The binder covers a mostly helical surface on a four helix bundle protein from Cytophagales. The surface combines a cluster of nonpolar side chains with a helix near the C-terminus that is rich in lysine and other polar residues.

Target sequence: MDDLEKRLKMFMLRCVKVCRTLPKEYEAQHFAHQLIRSSSSAAANFRAVRRGRSQKEFFAKLSVTLEELDESLFWLETIVFTEIVPERRLKELIDEGYQVLKILSKSRKTVSD

The binder is a nanobody of 120 residues.

Starting sequence: DVQLVESGGGLVQPGGSLRLSCAASGDLSSVYLMGWYRQAPGKQRELVATINIFGLTNYADSVKGRFTISRDNAKNTVYLQMNSLRPEDTAVYYCNAESATRGGDDIDYWGQGTLVTVSS

Predicted complex (target, then binder):
């Protein structure tokens, strides 16, 4: 559990580092702003999941975490698809993001009742 | 790889209690669910209880109110506290861990089982 909070925080940090290397062109800067917003939101909302809030707020915060993490992956893949950064540079980061998404999503499903 | 070692099984009278332990080791970073299953002679293995990474639990109807699953993260150990035991709880109890793989189907890991016998 503490492992995943650290993993999301590190995911956010790596996204910030990617954004620092992007060219100053309009589209690259647009993707950078979106990536920083969504990855930081995922990390922040997951931290709130851990802090002893109500059951309703737990599921709400976890759902936001999943949505923002998924959006972060979209922006990373968009940076690759538009050829701003080659795939091999982002592959490990994208793979880590998908792994965390899968773990959180499956764990949420175990208690849908 | 994940290794699971059960302990705590034994012989107990009806109405008695037992606590099962499952010590987990190896790479637990992708384990999203741990739990207990049981298999009585001549029957299919059935779910008893699960606990996820958030500490949220599920129970089979037949054990609700009598069994409690819990976890000690410091020891990487999952427990099954079994109270008000009945003869129909007699089974081999198996620890299970479900792990999210990076590219394929999820992997289930199983312990070797611990026998619980409830008899008068």
């Amino acid at each position: 559990m503490d492992d995943l909070e650290k993993r999301l925080k590190m995911f956010m940090l790596r996204c910030v580092k990617v954004c620092r290397t992007l060219p100053k062109e309009y589209e690259a800067q647009h993707f950078a702003h979106q990536l920083i917003r969504s990855s930081s939101s995922a990390a922040a909302n997951f931290r709130a999941v851990r802090r002893g809030r109500s059951q309703k707020e737990f599921f709400a915060k976890l759902s936001v975490t999943l949505e923002e993490l998924d959006e972060s992956l979209f922006w990373l893949e968009t940076i690759v698809f538009t050829e701003i950064v080659p795939e091999r540079r982002l592959k490990e980061l994208i793979d880590e993001g998908y792994q965390v998404l899968k773990i959180l999503s499956k764990s949420r499903k175990t208690v849908s009742d | 790889d994940v290794q699971l070692v059960e302990s705590g099984g034994g012989l107990v009278q009806p109405g008695g209690s037992l606590r099962l332990s499952c010590a987990a080791s190896g790479d637990l970073s992708s384990v999203y669910l741990m739990g207990w299953y049981r298999q009585a002679p001549g029957k299919q293995r059935e779910l008893v209880a699960t606990i996820n990474i958030f500490g949220l639990t599920n129970y089979a109807d037949s054990v609700k109110g009598r069994f409690t699953i819990s976890r000690d993260n410091a020891k990487n150990t999952v427990y099954l506290q079994m109270n008000s035991l009945r003869p129909e709880d007699t089974a081999v109890y198996y620890c299970n861990a479900e792990s999210a793989t990076r590219g394929g189907d999820d992997i289930d890991y199983w312990g070797q089982g611990t026998l619980v016998t409830v008899s008068s």

Numbering runs sequentially along each chain and follows no antibody scheme. All structures and effects described here come from computation, not from experiment.

At the start, the binder's CDR2 loop reaches the nonpolar cluster around the target's Phe46, Phe58 and Leu62, while CDR1 and CDR3 lie along the helix running from Gln99 to Thr110. Each candidate is made from, and compared with, the working design, meaning the best so far. Substitutions always refer to the binder, and their contact partners to the target.

## Ala100Asp

In CDR3, Ala100 rests against Lys102 and forms a backbone hydrogen bond to Gln99. With Ala100Asp, the candidate comes out far behind in the prediction and is dropped. It cannot be placed reliably on the target, so its contacts are unknown. A carboxylate might seem to suit a neighbouring lysine, but shedding its water in a close-fitting site may cost more than the charge repays.

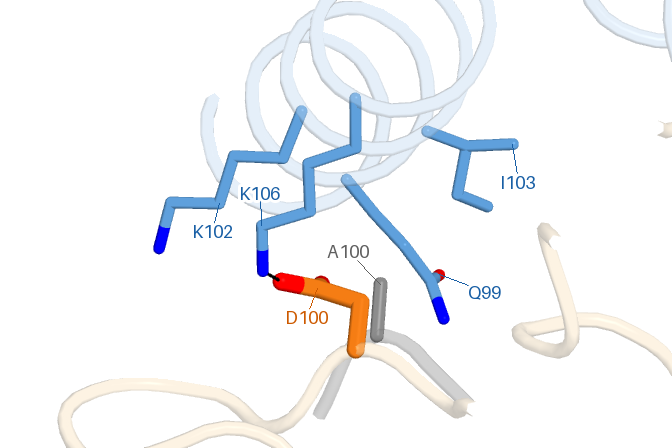
Ala100Asp near Gln99, Lys102 and Ile103, with the old side chain in gray, the new one in orange and target residues in blue. Throughout, dashed lines are the polar contacts of just the one model drawn; the text counts only contacts that most of the models share.

## Leu56Phe

Leu56Phe enlarges a CDR2 side chain that lies against Phe58 and Val111. Predicted binding is essentially unchanged, and leucine stays. The ring keeps both partners and reaches Gln55, while the binder's Ala100 picks up Ile103. The site apparently has room for a larger nonpolar group without rewarding it.

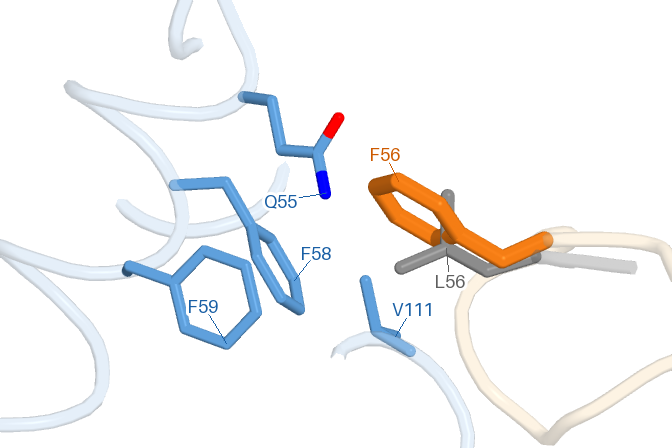
Leu56Phe beside the target's Gln55, Phe58 and Val111.

## Phe54Met and Asp106Ser

Phe54Met replaces the CDR2 ring that sits among Met1, Phe46, Val49, Phe58, Leu62, Leu104 and Ser107. In CDR3, Asp106Ser removes salt bridges to Lys102 and Lys106. The result is a much poorer predicted binder with no dependable binding mode, and it is set aside. Flexible methionine may fill the cluster less well, and serine cannot supply the charge, but the two effects are inseparable here.

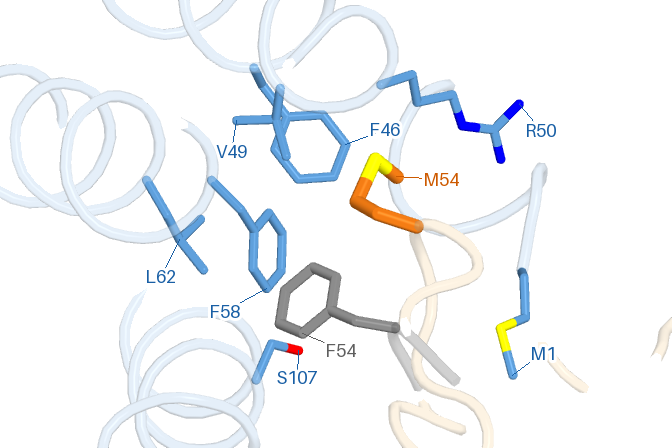
Phe54Met among the target's Met1, Phe46, Phe58 and Leu62.

## Ser30Thr

Ser30Thr adds a methyl group to a CDR1 residue that hydrogen-bonds to Gln99. The candidate comes out behind in the prediction, so serine is retained. Threonine still touches Gln99 but no longer forms the bond. Its branch may be awkward in a space better suited to a small side chain.

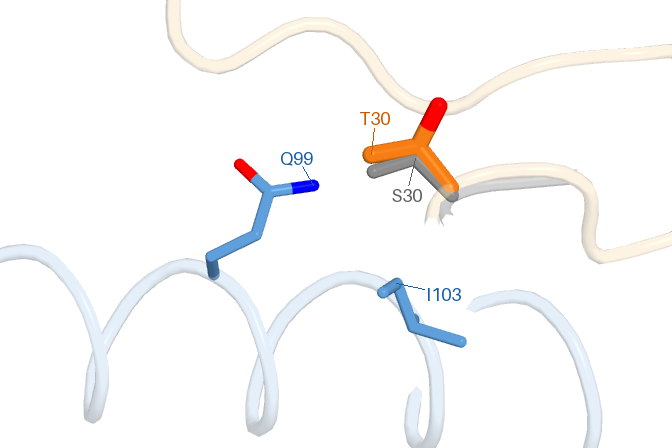
Ser30Thr near the target's Gln99 and Ile103.

## Tyr32Trp, Asn52Val and Leu56Ser

Tyr32Trp enlarges the CDR1 ring lying against Lys106 and Thr110. Asn52Val removes a CDR2 amide that hydrogen-bonds to Thr110 and the Ser107 backbone, and Leu56Ser shortens the side chain meeting Phe58 and Val111. Together they fall far behind in the prediction, and none is kept. No trustworthy complex emerges. Crowding, lost hydrogen bonds and lost nonpolar contact could each contribute.

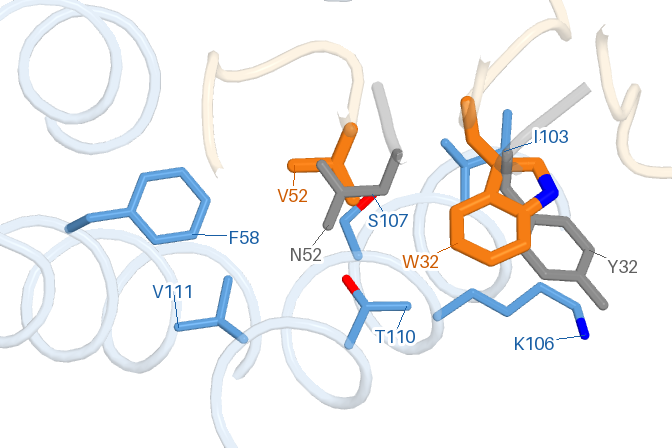
Tyr32Trp and Asn52Val near the target's Lys106, Ser107 and Thr110.

## Ser29Pro, Ile53Thr and Arg102Tyr

Ser29Pro alters a residue whose backbone hydrogen-bonds to Arg7, and Ile53Thr one that contacts Met1, Leu4 and Ser107. Arg102Tyr replaces an arginine that touches Gln99 and pairs with Glu96, though it also lies near the like charge of Arg7. This is a far poorer predicted binder, and the working design stands.

Proline only grazes the target and loses the Arg7 bond. Threonine bonds to Ser107 but gives up the nonpolar contacts, while tyrosine meets Tyr98 and Gln99 without a salt bridge. The binder's Asn58 also loses its bond to Thr110. The new contacts apparently fail to offset these losses.

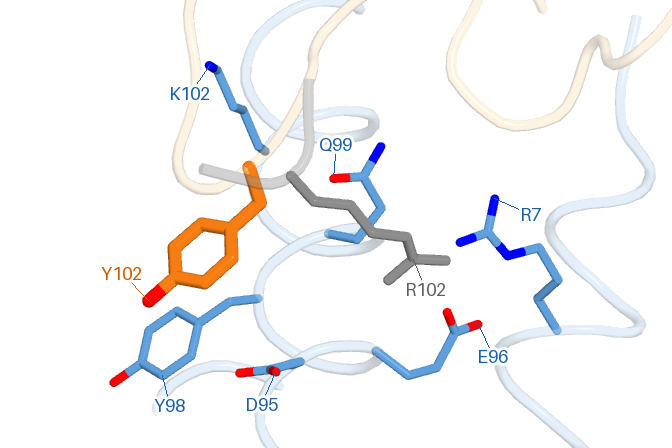
Arg102Tyr near the target's Glu96, Tyr98 and Gln99.

## Tyr32Trp, Arg102Ser and Asp106Ser

Tyr32Trp again changes the ring against Lys106 and Thr110, now with Arg102Ser and Asp106Ser, which remove the charges paired with Glu96 and with Lys102 and Lys106, respectively. The prediction puts this candidate far behind, and it is discarded. Its position on the target is uncertain. Stripping CDR3 of its salt bridges is a plausible cause, although tryptophan may share the responsibility.

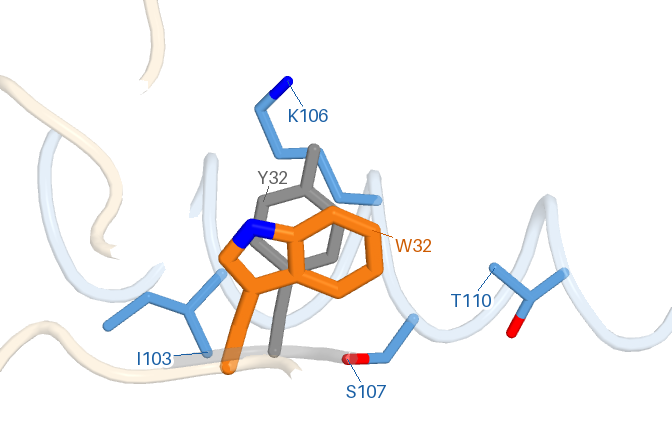
Tyr32Trp beside the target's Ile103, Lys106, Ser107 and Thr110.

## Leu33Val

Leu33Val shortens a CDR1 side chain that touches Thr110. The candidate comes out ahead in the prediction and becomes the working design. Valine preserves the contact, and the neighbouring Tyr32 gains a backbone hydrogen bond to Ser107. The smaller residue probably lets the loop settle closer to the helix.

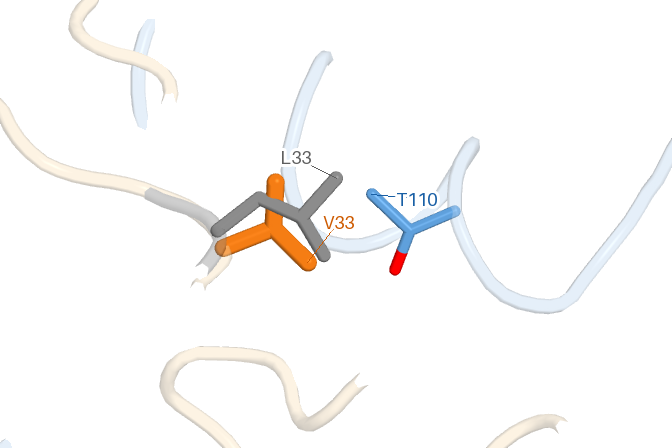
Leu33Val next to the target's Thr110.

## Ile53Val, Glu98Lys and Gly104Gln

Ile53Val trims a residue that now contacts Leu4 and forms a backbone hydrogen bond to Ser107. In CDR3, Glu98Lys reverses a charge with no stable partner on the target, and Gly104Gln changes a residue whose backbone bonds to Lys102. The combination is a better predicted binder, and all three are carried forward.

Valine keeps Leu4 and the Ser107 bond and also reaches Met1. The new lysine has no stable partner either, and glutamine merely brushes Lys102. These contacts do not clearly explain the gain.

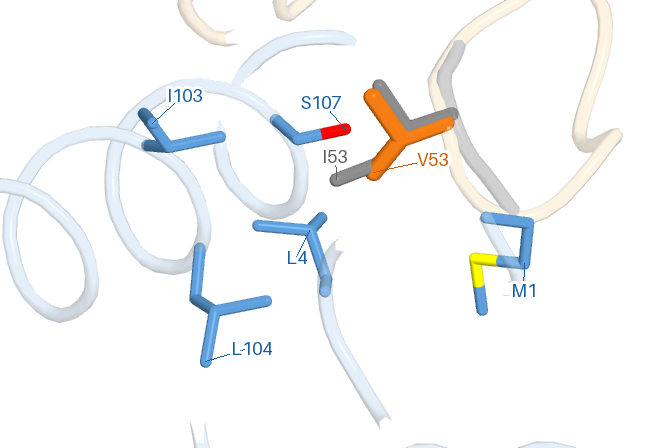
Ile53Val near the target's Met1, Leu4 and Ser107.

## Phe54Leu

Phe54Leu is made alone, at a ring now surrounded by Met1, Phe46, Phe58, Leu62, Leu104, Ser107 and Arg108. The candidate draws level in the prediction, and phenylalanine remains. Leucine keeps all these partners except Leu104 and Arg108. Elsewhere, small gains, such as the binder's Leu56 reaching Phe59, accompany losses that include Val53's bond to Ser107. The cluster seems to need nonpolar bulk more than aromaticity.

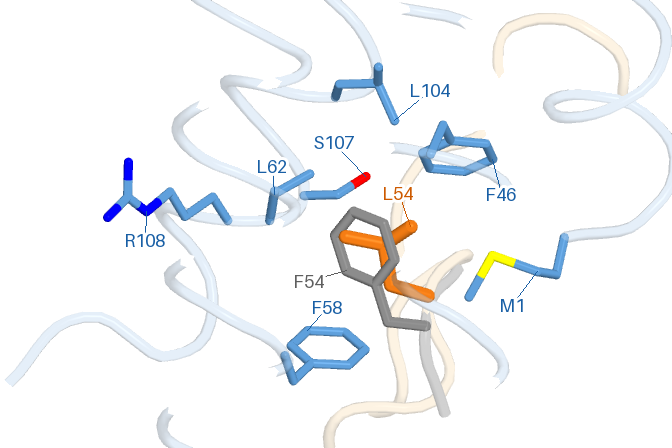
Phe54Leu among the target's Phe46, Phe58, Leu62 and Leu104.

## Val53Leu, Leu56Ser and Asp106His

Val53Leu lengthens the residue touching Met1, Leu4 and Ser107. Leu56Ser changes the partner of Phe58 and Val111, and Asp106His replaces the acid now paired only with Lys106. In the prediction the candidate comes out far behind, and it goes no further.

Leu53 retains Leu4 and Ser107, but serine leaves Phe58 and scarcely reaches Val111, and histidine finds no lasting partner. The binder's Ala100 also loses its bond to Gln99. Giving up both a nonpolar contact and a salt bridge is the likeliest explanation.

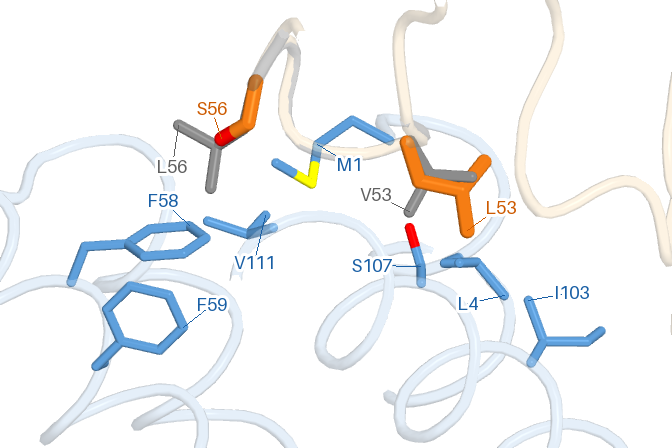
Val53Leu and Leu56Ser near the target's Leu4, Phe58 and Val111.

## Phe54Leu, Leu56Asn and Asp106Asn

Phe54Leu returns to the nonpolar cluster, joined by Leu56Asn against Phe58 and Val111 and by Asp106Asn at the Lys106 salt bridge. This poorer predicted binder is not adopted. Leucine holds most of the cluster, Asn56 keeps both partners, and Asn106 forms an ordinary hydrogen bond to Lys106. Since Phe54Leu alone makes little difference, the cost probably comes from added polarity at position 56, lost charge at 106, or the combination.

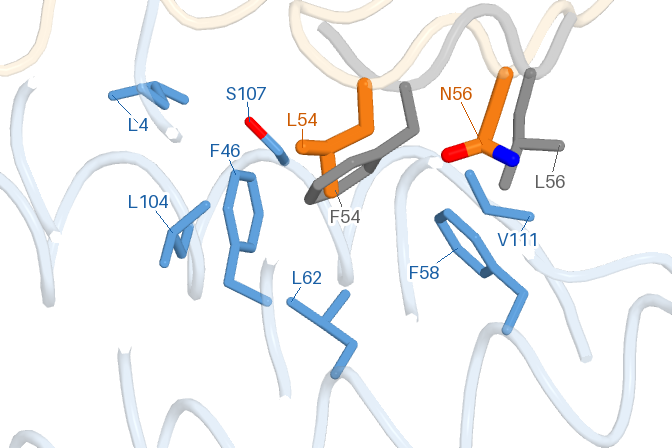
Phe54Leu and Leu56Asn near the target's Phe46, Phe58, Leu62 and Val111.

## Tyr32Arg and Gly103Leu

Tyr32Arg replaces a ring that now spans Ile103, Lys106, Ser107 and Thr110, while Gly103Leu adds bulk to a CDR3 residue that only skims Lys102. The pair comes out far behind in the prediction and is left out. Without a reliable model of the complex, the cause is uncertain. Arginine would bring positive charge toward Lys106, and leucine could restrict a turn that glycine allows.

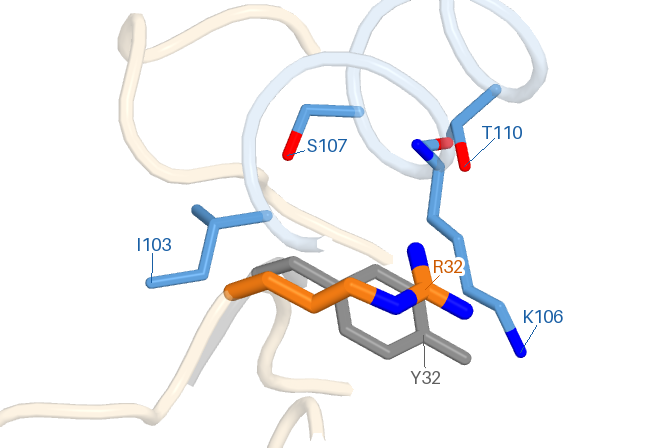
Tyr32Arg beside the target's Ile103, Lys106, Ser107 and Thr110.

## Ser30Arg, Phe54Val and Thr101Arg

Ser30Arg changes the hydrogen-bond partner of Gln99, Phe54Val shrinks the residue in the nonpolar cluster, and Thr101Arg alters one whose backbone bonds to Lys102. A much poorer predicted binder results, leaving the working design as it is.

Arg30 touches Gln99 without bonding, and Arg101 keeps the backbone bond. Valine reaches only Phe46, Val49 and Leu62, and nearby hydrogen bonds to Ser107 and Thr110 disappear. An underfilled cluster and extra positive charge facing a basic helix may both matter.

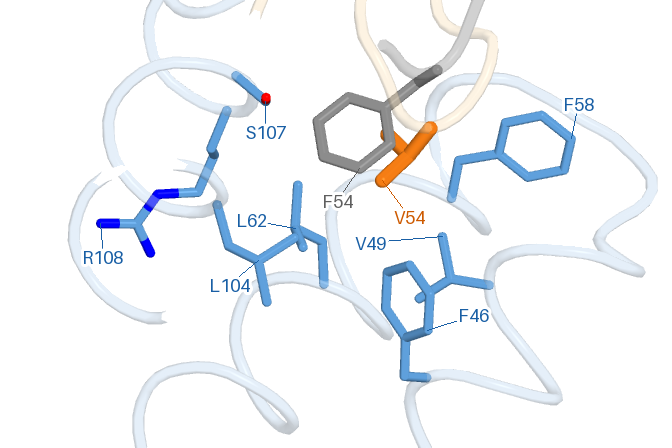
Phe54Val among the target's Phe46, Val49, Phe58 and Leu62.

## Ser30Ala and Ala100Val

Ser30Ala removes the hydroxyl bonded to Gln99. Ala100Val enlarges a residue that lies against Lys102 and Ile103 and bonds to Gln99 through its backbone. The candidate comes out ahead in the prediction, and both substitutions enter the working design.

Alanine lightly touches Gln99 and Ile103, valine keeps Lys102 and Ile103, and neither bonds to Gln99, so those bonds appear dispensable. Valine may fit the nonpolar part of the helix better, in keeping with the aspartate result, but neither substitution can be credited alone.

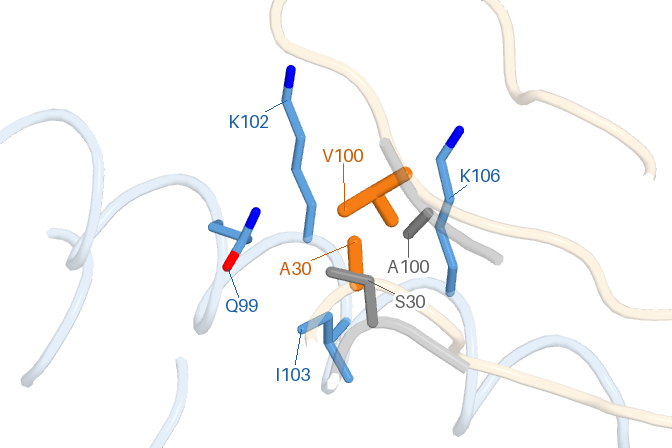
Ala100Val and Ser30Ala near the target's Gln99, Lys102 and Ile103.

## Ser29Ile

Ser29Ile puts a branched nonpolar side chain on the CDR1 residue whose backbone hydrogen-bonds to Arg7. It is a far poorer predicted binder, so serine stays. No convincing arrangement with the target is found. Although the bond uses the backbone, isoleucine may distort the loop that presents it, as proline may have done earlier.

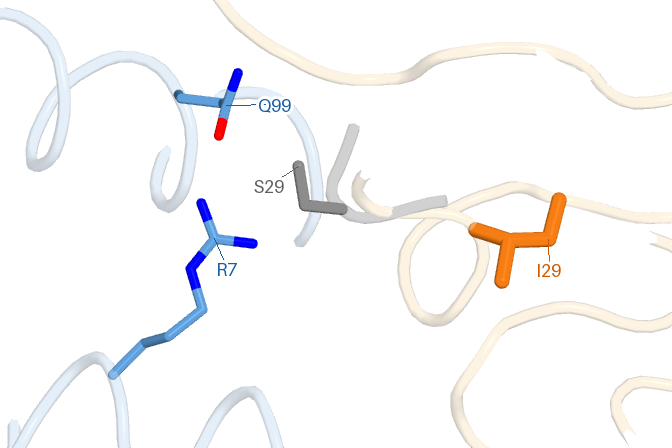
Ser29Ile, laid onto the earlier design's pose, near the target's Arg7 and Gln99.

## What the target favors

The best design overall carries Ser30Ala, Leu33Val, Ile53Val, Glu98Lys, Ala100Val and Gly104Gln. It comes out far ahead of the start in the prediction, and its interface is modelled with confidence.

Final sequence: DVQLVESGGGLVQPGGSLRLSCAASGDLSAVYVMGWYRQAPGKQRELVATINVFGLTNYADSVKGRFTISRDNAKNTVYLQMNSLRPEDTAVYYCNAKSVTRGQDDIDYWGQGTLVTVSS

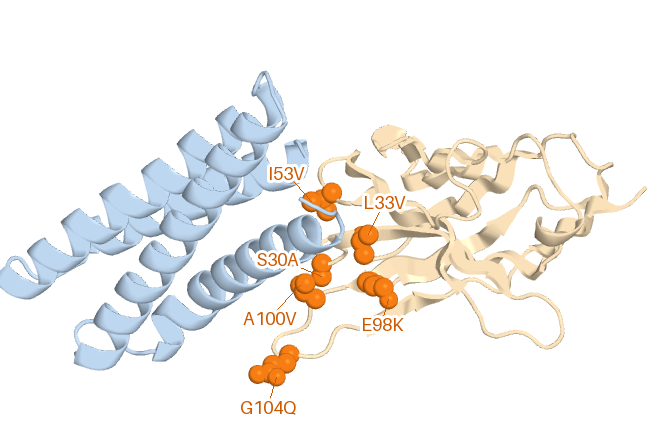
The final complex, with the target in pale blue, the binder in pale orange and the side chains that differ from the start as orange spheres.

In CDR2, the predictions favor a sizeable nonpolar side chain at binder position 54, phenylalanine or leucine, to fill the cluster around the target's Phe46, Phe58 and Leu62. They also favor leucine or phenylalanine at 56, against Phe58 and Val111. Along the target's helix, they favor compact residues at binder positions 30, 33, 53 and 100, although only valine at 33 is shown to help on its own.

The best design also retains Ser29 at the target's Arg7, Tyr32 and Asn52 at Ser107 and Thr110, and a CDR3 backbone that bonds to Lys102. Its Arg102 now pairs with the target's Asp95, despite lying near Lys91, and its Asp106 pairs with Lys106. Every candidate that replaces Tyr32, Asn52, Arg102 or Asp106 falls behind in the prediction, though always with other substitutions present.

The clearest changes to avoid are isoleucine at binder position 29, threonine at 30 and aspartate at 100. Less directly, the predictions disfavor small or polar residues in the nonpolar cluster and the removal of the CDR3 salt bridges.